Biochemist: What is the target, and where does the antibody sit on it?

Structural biologist: It is a DUF4327 family protein from an unclassified cyanobacterium, possibly a single domain. The site is mostly helical, with hydrophobic side chains flanked by polar and charged ones.

Biochemist: The target sequence is: MSQQVAHPMEKFQRQVRSLVQSKLVKPTDSLWKIALLFGEEWSFWKRELEDFGFSMQDPISELLLVETWEEAE

The starting antibody Fv is: VH: EVQLVQSGAEVKKPGSSVKVSCKASGGTFSDSAISWVRQAPGQGLEWMGGYRPFTGIPNYAQKFQGRVTITADESTSTAYMELSSLRSEDTAVYYCARDIDEDESPFGFLTYMFAYWGQGTLVTVSS VL: DIQMTQSPSSLSASVGDRVTITCRASQSVLVFLNWYQQKPGKAPKLLIYDTDKLQSGVPSRFSGSGSGTDFTLTISSLQPEDFATYYCQQSLGSRSTFGQGTKLEIK

In silico complex, binder last:
């Protein structure tokens, strides 16, 4: 597993982890909960998440489990 | 050390447009949002909009939607705000502002926390 | 857009007083509430970010508290240099709004 500090989704994931650590959202909440916090900018992050195979119904915990944001293969 | 230097004062006629520049030095331009905040004489602060170079997404206050355009040129580290269809009530000091560095707050992609401000640009709209 | 209402609009206080300024949001902004100080003829200065985090270089007599819709800026022992106008600012989501400001005058 490589750590890629520069990847955009790594920064996004860190901010979501901070939201969970601060108890502003729960790991069991769906990704839709985060959408409300990002407002109009959510369209950008939603597209990025969908490109990695997420749906907005997936729990936040699934996002937090990703160890690298490079495409497998 | 982050510095924001804005273009000089302007006098404009009603119905025209103004474009104010904000050149950033120090820090990394592409990591932090640039916002525009105005203040009419004797009045409070009014957020007009912001731009995140990383995503390329401008965001505008509802009051200014359709009249304001915020852009940036990363090659010159310069942000721009253009306000069209000027009216006398647009007379104000216009500030650019840059967010606190990402490593100082865990929410830097989510929020606006204006740690650095330009000197302000007075725009006067009169006939 | 989320509306921010500050109270009071102005106040007078003496050096050494404890001063409290409140800010109310029209809907929850969680903890994403900042405080600024502005002196005449100058750009605003960030004091507090994310409700209670003190910006570098800001004296410890300034503190913030609250969550959701109700927030407070406190100056524990007012100094002469604290004469200024104070603004709250929310930044939840993609847009931001400022409160109308609170003018603090030193008696």
């Amino acid at each position: 597993m490589s750590q890629q500090v520069a990847h955009p989704m790594e920064k996004f994931q860190r901010q979501v982890r901070s939201l969970v650590q601060s108890k502003l959202v729960k790991p069991t909440d769906s990704l839709w909960k985060i959408a409300l916090l990002f407002g109009e900018e959510w369209s950008f992050w939603k597209r990025e998440l969908e490109d990695f195979g997420f749906s907005m119904q997936d729990p936040i915990s699934e996002l937090l489990l990703v160890e690298t944001w490079e495409e497998a293969e | 050390e982050v510095q924001l230097v804005q273009s000089g004062a302007e006098v404009k006629k009603p119905g025209s447009s103004v474009k104010v520049s904000c050149k950033a030095s120090g820090g990394t331009f592409s990591d932090s949002a640039i916002s525009w905040v105005r203040q009419a004489p004797g009045q409070g602060l009014e957020w007009m909009g912001g731009y995140r170079p990383f995503t390329g997404i401008p965001n505008y206050a509802q009051k200014f939607q359709g009249r304001v355009t915020i852009t940036a040129d990363e090659s010159t580290s310069t942000a721009y705000m253009e306000l069209s269809s000027l009216r006398s009530e647009d007379t104000a000091v216009y500030y650019c502002a840059r967010d606190i560095d990402e490593d100082e707050s865990p929410f830097g992609f989510l929020t606006y926390m204006f740690a650095y401000w330009g000197q302000g640009t007075l725009v006067t709209v009169s006939s | 857009d989320i509306q921010m209402t500050q109270s009071p609009s102005s106040l007078s206080a003496s050096v050494g007083d404890r001063v409290t300024i409140t800010c109310r949001a029209s809907q929850s902004v969680l903890v994403f509430l900042n405080w600024y100080q502005q002196k005449p003829g100058k750009a605003p200065k960030l004091l507090i970010y994310d409700t209670d985090k003190l910006q570098s270089g800001v004296p410890s007599r300034f503190s913030g508290s609250g969550s959701g819709t109700d927030f407070t800026l406190t100056i524990s022992s007012l100094q002469p240099e604290d004469f200024a106008t104070y603004y709250c600012q929310q930044s939840l989501g993609s847009r931001s709004t400022f409160g109308q400001g609170t003018k603090l005058e030193i008696k």

How should I read the results?

Structural biologist: Every structure and binding effect here is inferred by computation, not observed. Numbering runs sequentially along each chain. Antibody residues are marked heavy or light, and unmarked ones are the target's. Each round is compared with the parent, the best design so far.

Biochemist: Round one is heavy G108->R + heavy F109->T, in CDR-H3. What happens?

Structural biologist: It underperforms in silico, with no reliable pose. In the parent, heavy G108 grazes Q15, while heavy F109 rests against K11, Q15 and W45 and hydrogen-bonds to Q15 through its backbone. Losing the ring or crowding the glycine's position could each be responsible.

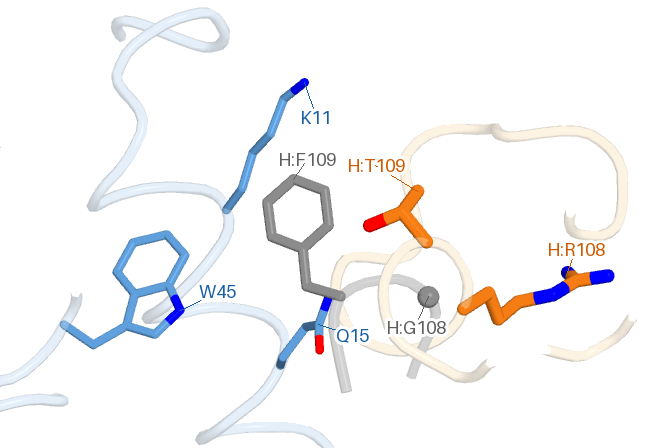
Heavy G108->R + heavy F109->T on the parent's pose near K11, Q15 and W45, with old side chains gray, new ones orange and target residues blue. Only one of the repeated predictions is pictured each time, with dashes for its possible hydrogen bonds; the description keeps to bonds found in a majority of the models.

Biochemist: What about heavy L110->F, in the same loop?

Structural biologist: It is predicted to bind worse, and its placement is uncertain. The leucine nestles against L37 and F38, with a backbone hydrogen bond to Q15. Phenylalanine is hydrophobic too, so shape or size is probably the difficulty.

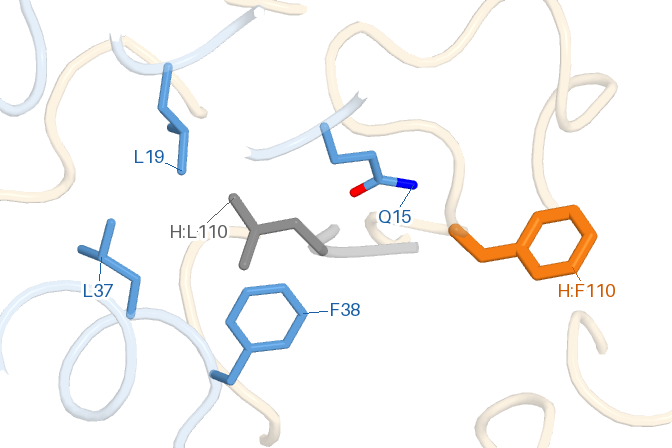
Heavy L110->F overlaid on the parent's pose, beside Q15, L19, L37 and F38.

Biochemist: And heavy Y112->L, further along CDR-H3?

Structural biologist: The modelled interface improves, making this the parent. The tyrosine only brushes E41 and the leucine has no lasting target contact, so the benefit looks indirect. Heavy T55 and light S94 gain hydrogen bonds to E41, and heavy D103 forms a salt bridge with R14. Heavy N59 loses its bond to E41, and light S94 leaves G39 and the E40 backbone.

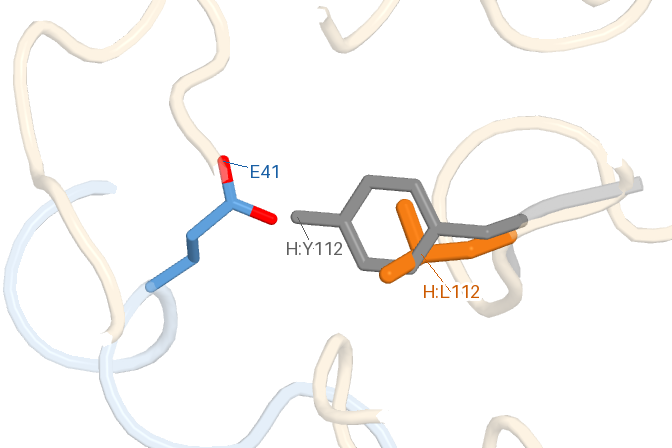
Heavy Y112->L, shown with E41.

Biochemist: How does heavy L110->D fare?

Structural biologist: It is far less likely to bind, by the model, and finds no convincing pose. This parent's leucine lies against L19, L37 and F38, where a charged carboxylate would presumably be costly to bury. With the phenylalanine result, that suggests a preference for a medium-sized aliphatic side chain.

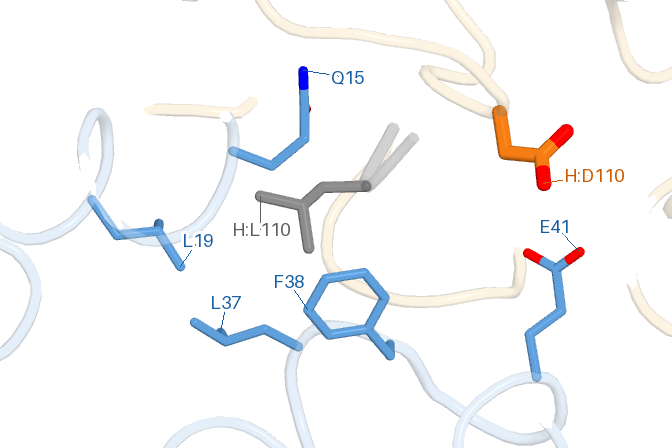
Heavy L110->D on the parent's pose, among Q15, L19, L37, F38 and E41.

Biochemist: Round five is heavy D103->G + heavy S105->H, both in CDR-H3.

Structural biologist: That outperforms the parent by a wide margin in silico, and both swaps carry forward. Heavy D103's salt bridge with R14 disappears, but heavy E104 takes up that role. The new glycine makes a backbone hydrogen bond to Q15, as do heavy E102 and the histidine, whose predecessor hardly reached Q15. Heavy F109 also gains F12.

The heavy D31 bridge to K11, the heavy E102 bridge to R14 and the heavy P106 backbone bond to S18 are lost. Glycine's flexibility may let the loop settle around Q15, though neither swap can be credited alone.

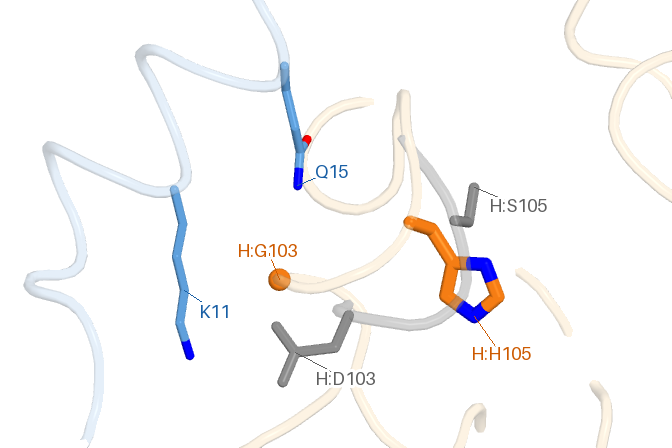
Heavy D103->G + heavy S105->H near K11 and Q15, with the old binder laid onto the new pose.

Biochemist: What comes of heavy R52->K + heavy D101->L, in CDR-H2 and CDR-H3?

Structural biologist: Predicted binding is much worse, with no dependable pose. Heavy R52 lies along E41 and forms a salt bridge with it, whereas heavy D101 just skims K11. Lysine keeps the charge but lacks arginine's broad hydrogen-bonding group. That could matter, but so could replacing the aspartate.

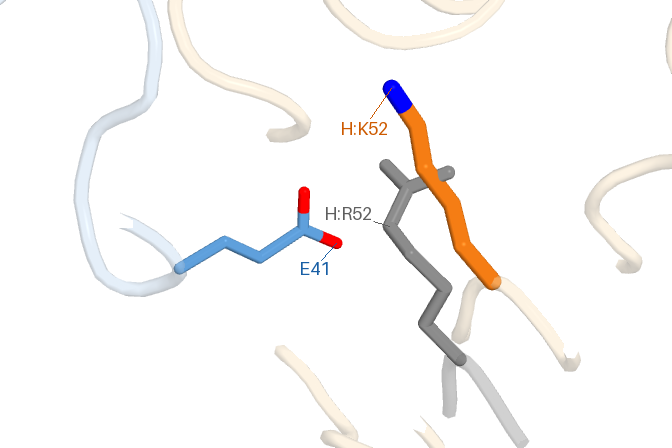
Heavy R52->K, shown with E41.

Biochemist: And light G93->F, in CDR-L3?

Structural biologist: The modelled interface deteriorates. The glycine makes a backbone-to-backbone hydrogen bond with L37, while phenylalanine leans on L36 and L37 without that bond. The added hydrophobic contact apparently does not repay the loss of close backbone pairing.

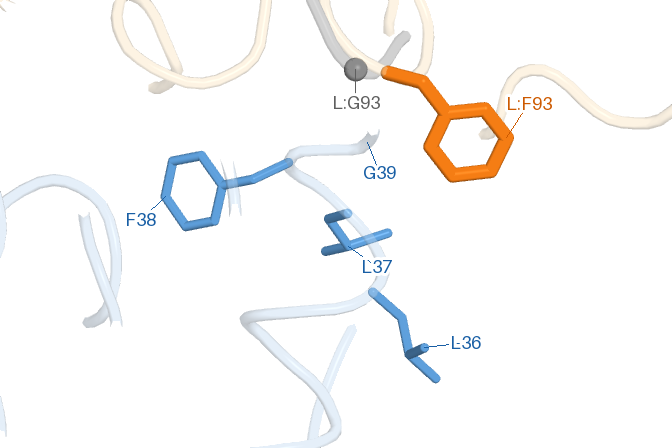
Light G93->F beside L36, L37, F38 and G39.

Biochemist: Next comes heavy G103->H + heavy H105->Y.

Structural biologist: This pair underperforms badly in silico. Both positions lose their backbone bonds to Q15, and neither keeps a stable target contact. Heavy E102 trades its Q15 bond for salt bridges with K11 and R14, heavy E104 loses R14, and heavy F107 leaves L24. I infer that the loop's arrangement around Q15 matters more than those new charge pairs.

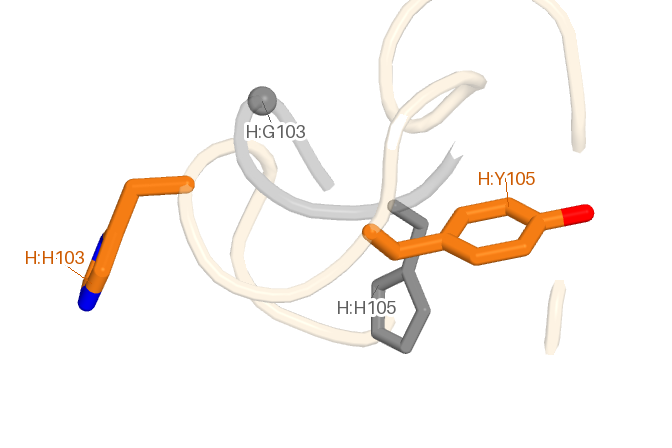
Heavy G103->H + heavy H105->Y, with the old binder laid onto the new pose and no target residue near enough to draw.

Biochemist: What about heavy F107->S + light F32->D, in CDR-H3 and CDR-L1?

Structural biologist: The model makes it much less likely to bind and cannot place it reliably. Heavy F107 covers S18, L19 and L24, and light F32 sits at the fringe of L19 and L24. Small polar replacements probably leave those leucines uncovered, although each swap's share is unknown.

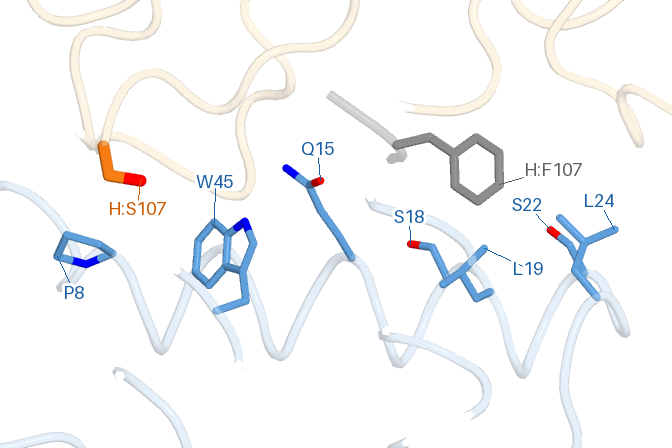
Heavy F107->S on the parent's pose, with target residues including S18, L19, S22 and L24.

Biochemist: And light F32->Y alone?

Structural biologist: It is predicted to bind far worse, without a settled pose. The phenylalanine's slight contact with L19 and L24 does not explain so large an effect. Perhaps a polar group is unwelcome here, which would fit aspartate too.

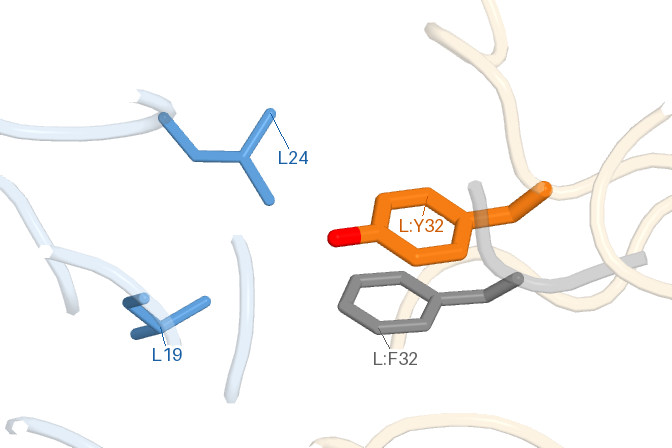
Light F32->Y beside L19 and L24.

Biochemist: Round eleven is heavy F54->Q, in CDR-H2.

Structural biologist: It outperforms the parent in silico and takes its place. The phenylalanine touches F44 and W45, whereas glutamine touches P8 and W45. Neighbouring heavy T55 gains close contact with E41 and W45, so a slimmer, polar side chain may help the loop seat itself.

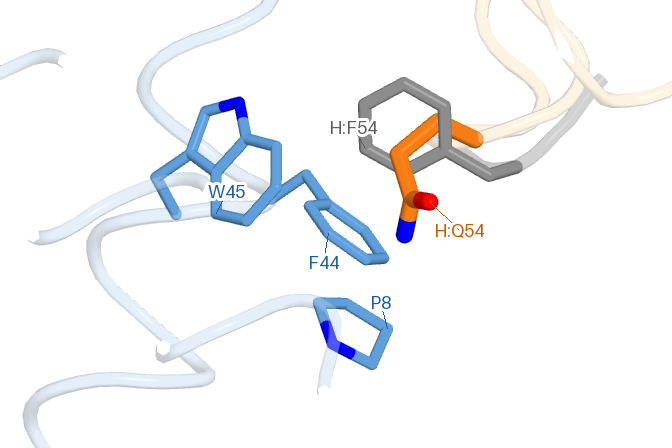
Heavy F54->Q with P8, F44 and W45.

Biochemist: How about heavy H105->Y + heavy P106->S?

Structural biologist: The modelled interface deteriorates sharply, and no clear pose emerges. The parent has heavy H105's backbone bond to Q15, with heavy P106 lightly touching Q15 and S18. Proline may brace the loop, or tyrosine may fit poorly. Both designs with this tyrosine fall well behind, but each carries another swap.

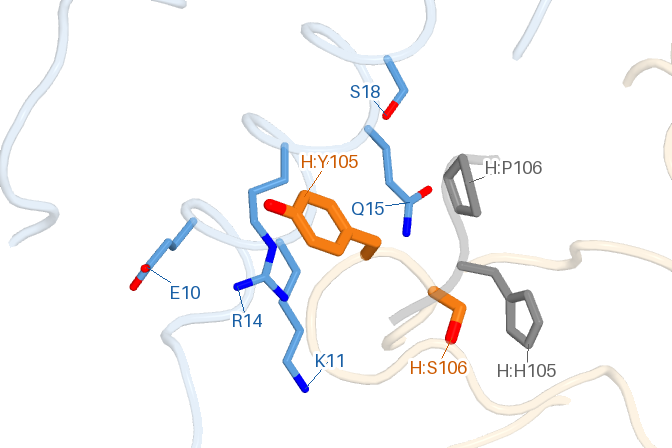
Heavy H105->Y + heavy P106->S on the parent's pose, near E10, K11, R14, Q15 and S18.

Biochemist: What does heavy Q54->M do?

Structural biologist: It is less likely to bind, by the model. Methionine keeps the contact with W45 but loses P8. Glutamine ranks above both phenylalanine and methionine, suggesting that this position favors a polar tip despite its aromatic neighbours on the target.

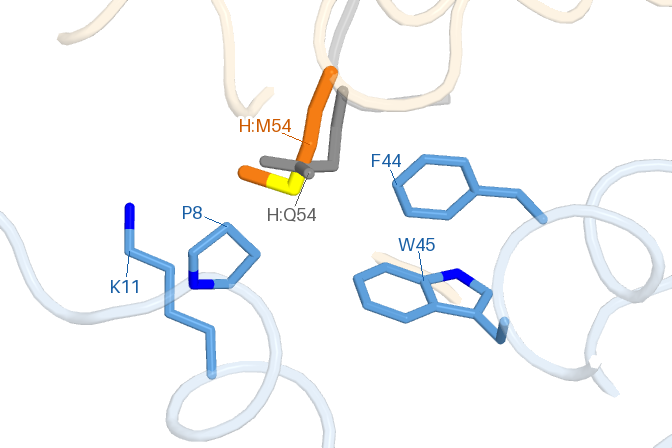
Heavy Q54->M with P8, K11, F44 and W45.

Biochemist: And heavy T55->Y + heavy H105->L, in CDR-H2 and CDR-H3?

Structural biologist: Binding is predicted to be much worse, and the pose is unresolved. Heavy T55 hydrogen-bonds to E41 and fits against E41, F44 and W45, while heavy H105's backbone holds Q15. Two parts of the interface change at once, so this round cannot separate them.

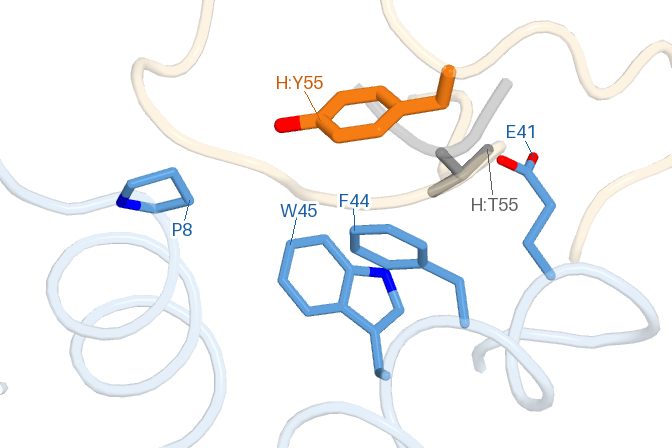
Heavy T55->Y on the parent's pose, near P8, E41, F44 and W45.

Biochemist: What about heavy T55->Y by itself?

Structural biologist: It also underperforms heavily in silico, again without a trustworthy pose. Tyrosine retains a hydroxyl, but probably holds it too far out for E41 while crowding F44 and W45. This swap suffices for a large drop, leaving the effect of heavy H105->L unknown.

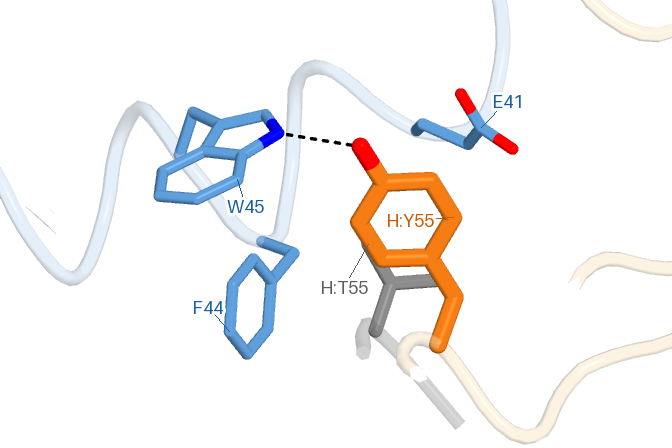
Heavy T55->Y with E41, F44 and W45.

Biochemist: And heavy T55->R + heavy E104->D?

Structural biologist: By the model it is far less likely to bind, with no firm placement. Arginine could complement E41's charge but, like tyrosine, may be too large for the threonine's niche. Aspartate shortens the side chain that bridges to R14. Either could contribute.

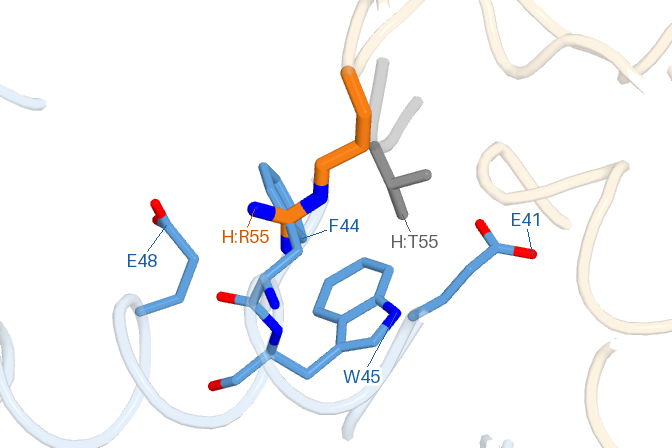
Heavy T55->R on the parent's pose, near E41, F44, W45 and E48.

Biochemist: Which design comes out best overall?

Structural biologist: The one from round eleven, carrying heavy F54->Q + heavy D103->G + heavy S105->H + heavy Y112->L. It is predicted to bind far better than the start, with a confidently modelled interface.

Its sequence is: VH: EVQLVQSGAEVKKPGSSVKVSCKASGGTFSDSAISWVRQAPGQGLEWMGGYRPQTGIPNYAQKFQGRVTITADESTSTAYMELSSLRSEDTAVYYCARDIDEGEHPFGFLTLMFAYWGQGTLVTVSS VL: DIQMTQSPSSLSASVGDRVTITCRASQSVLVFLNWYQQKPGKAPKLLIYDTDKLQSGVPSRFSGSGSGTDFTLTISSLQPEDFATYYCQQSLGSRSTFGQGTKLEIK

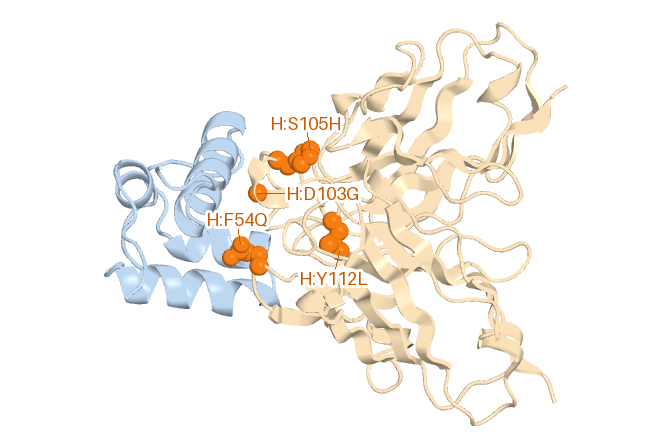
The whole final complex, with the target pale blue, the binder pale orange and side chains that differ from the start as orange spheres.

Biochemist: So what does this target want from a binder?

Structural biologist: The predictions favor a CDR-H3 that gathers its backbone around Q15, through heavy E102, H105, G108 and F109, with glycine at heavy 103 and the acidic heavy E104 facing R14. They favor hydrophobic cover nearby: heavy F107 over L19 and L24, heavy F109 against F12 and W45, heavy L110 against L19, L37 and F38, light F32 by L24 and light L92 by L37.

Around E41, they favor the positive heavy R52 and the compact hydrogen-bonding heavy T55, heavy N59 and light S94. Glutamine suits heavy 54, and glycine at light 93 allows backbone pairing with L37. They disfavor large side chains at heavy 55 and light 93, an aromatic or acidic one at heavy 110, and an added hydroxyl at light 32. The preferences at heavy 52, 103 to 105 and 107 to 109 are less certain, because those positions change only in pairs.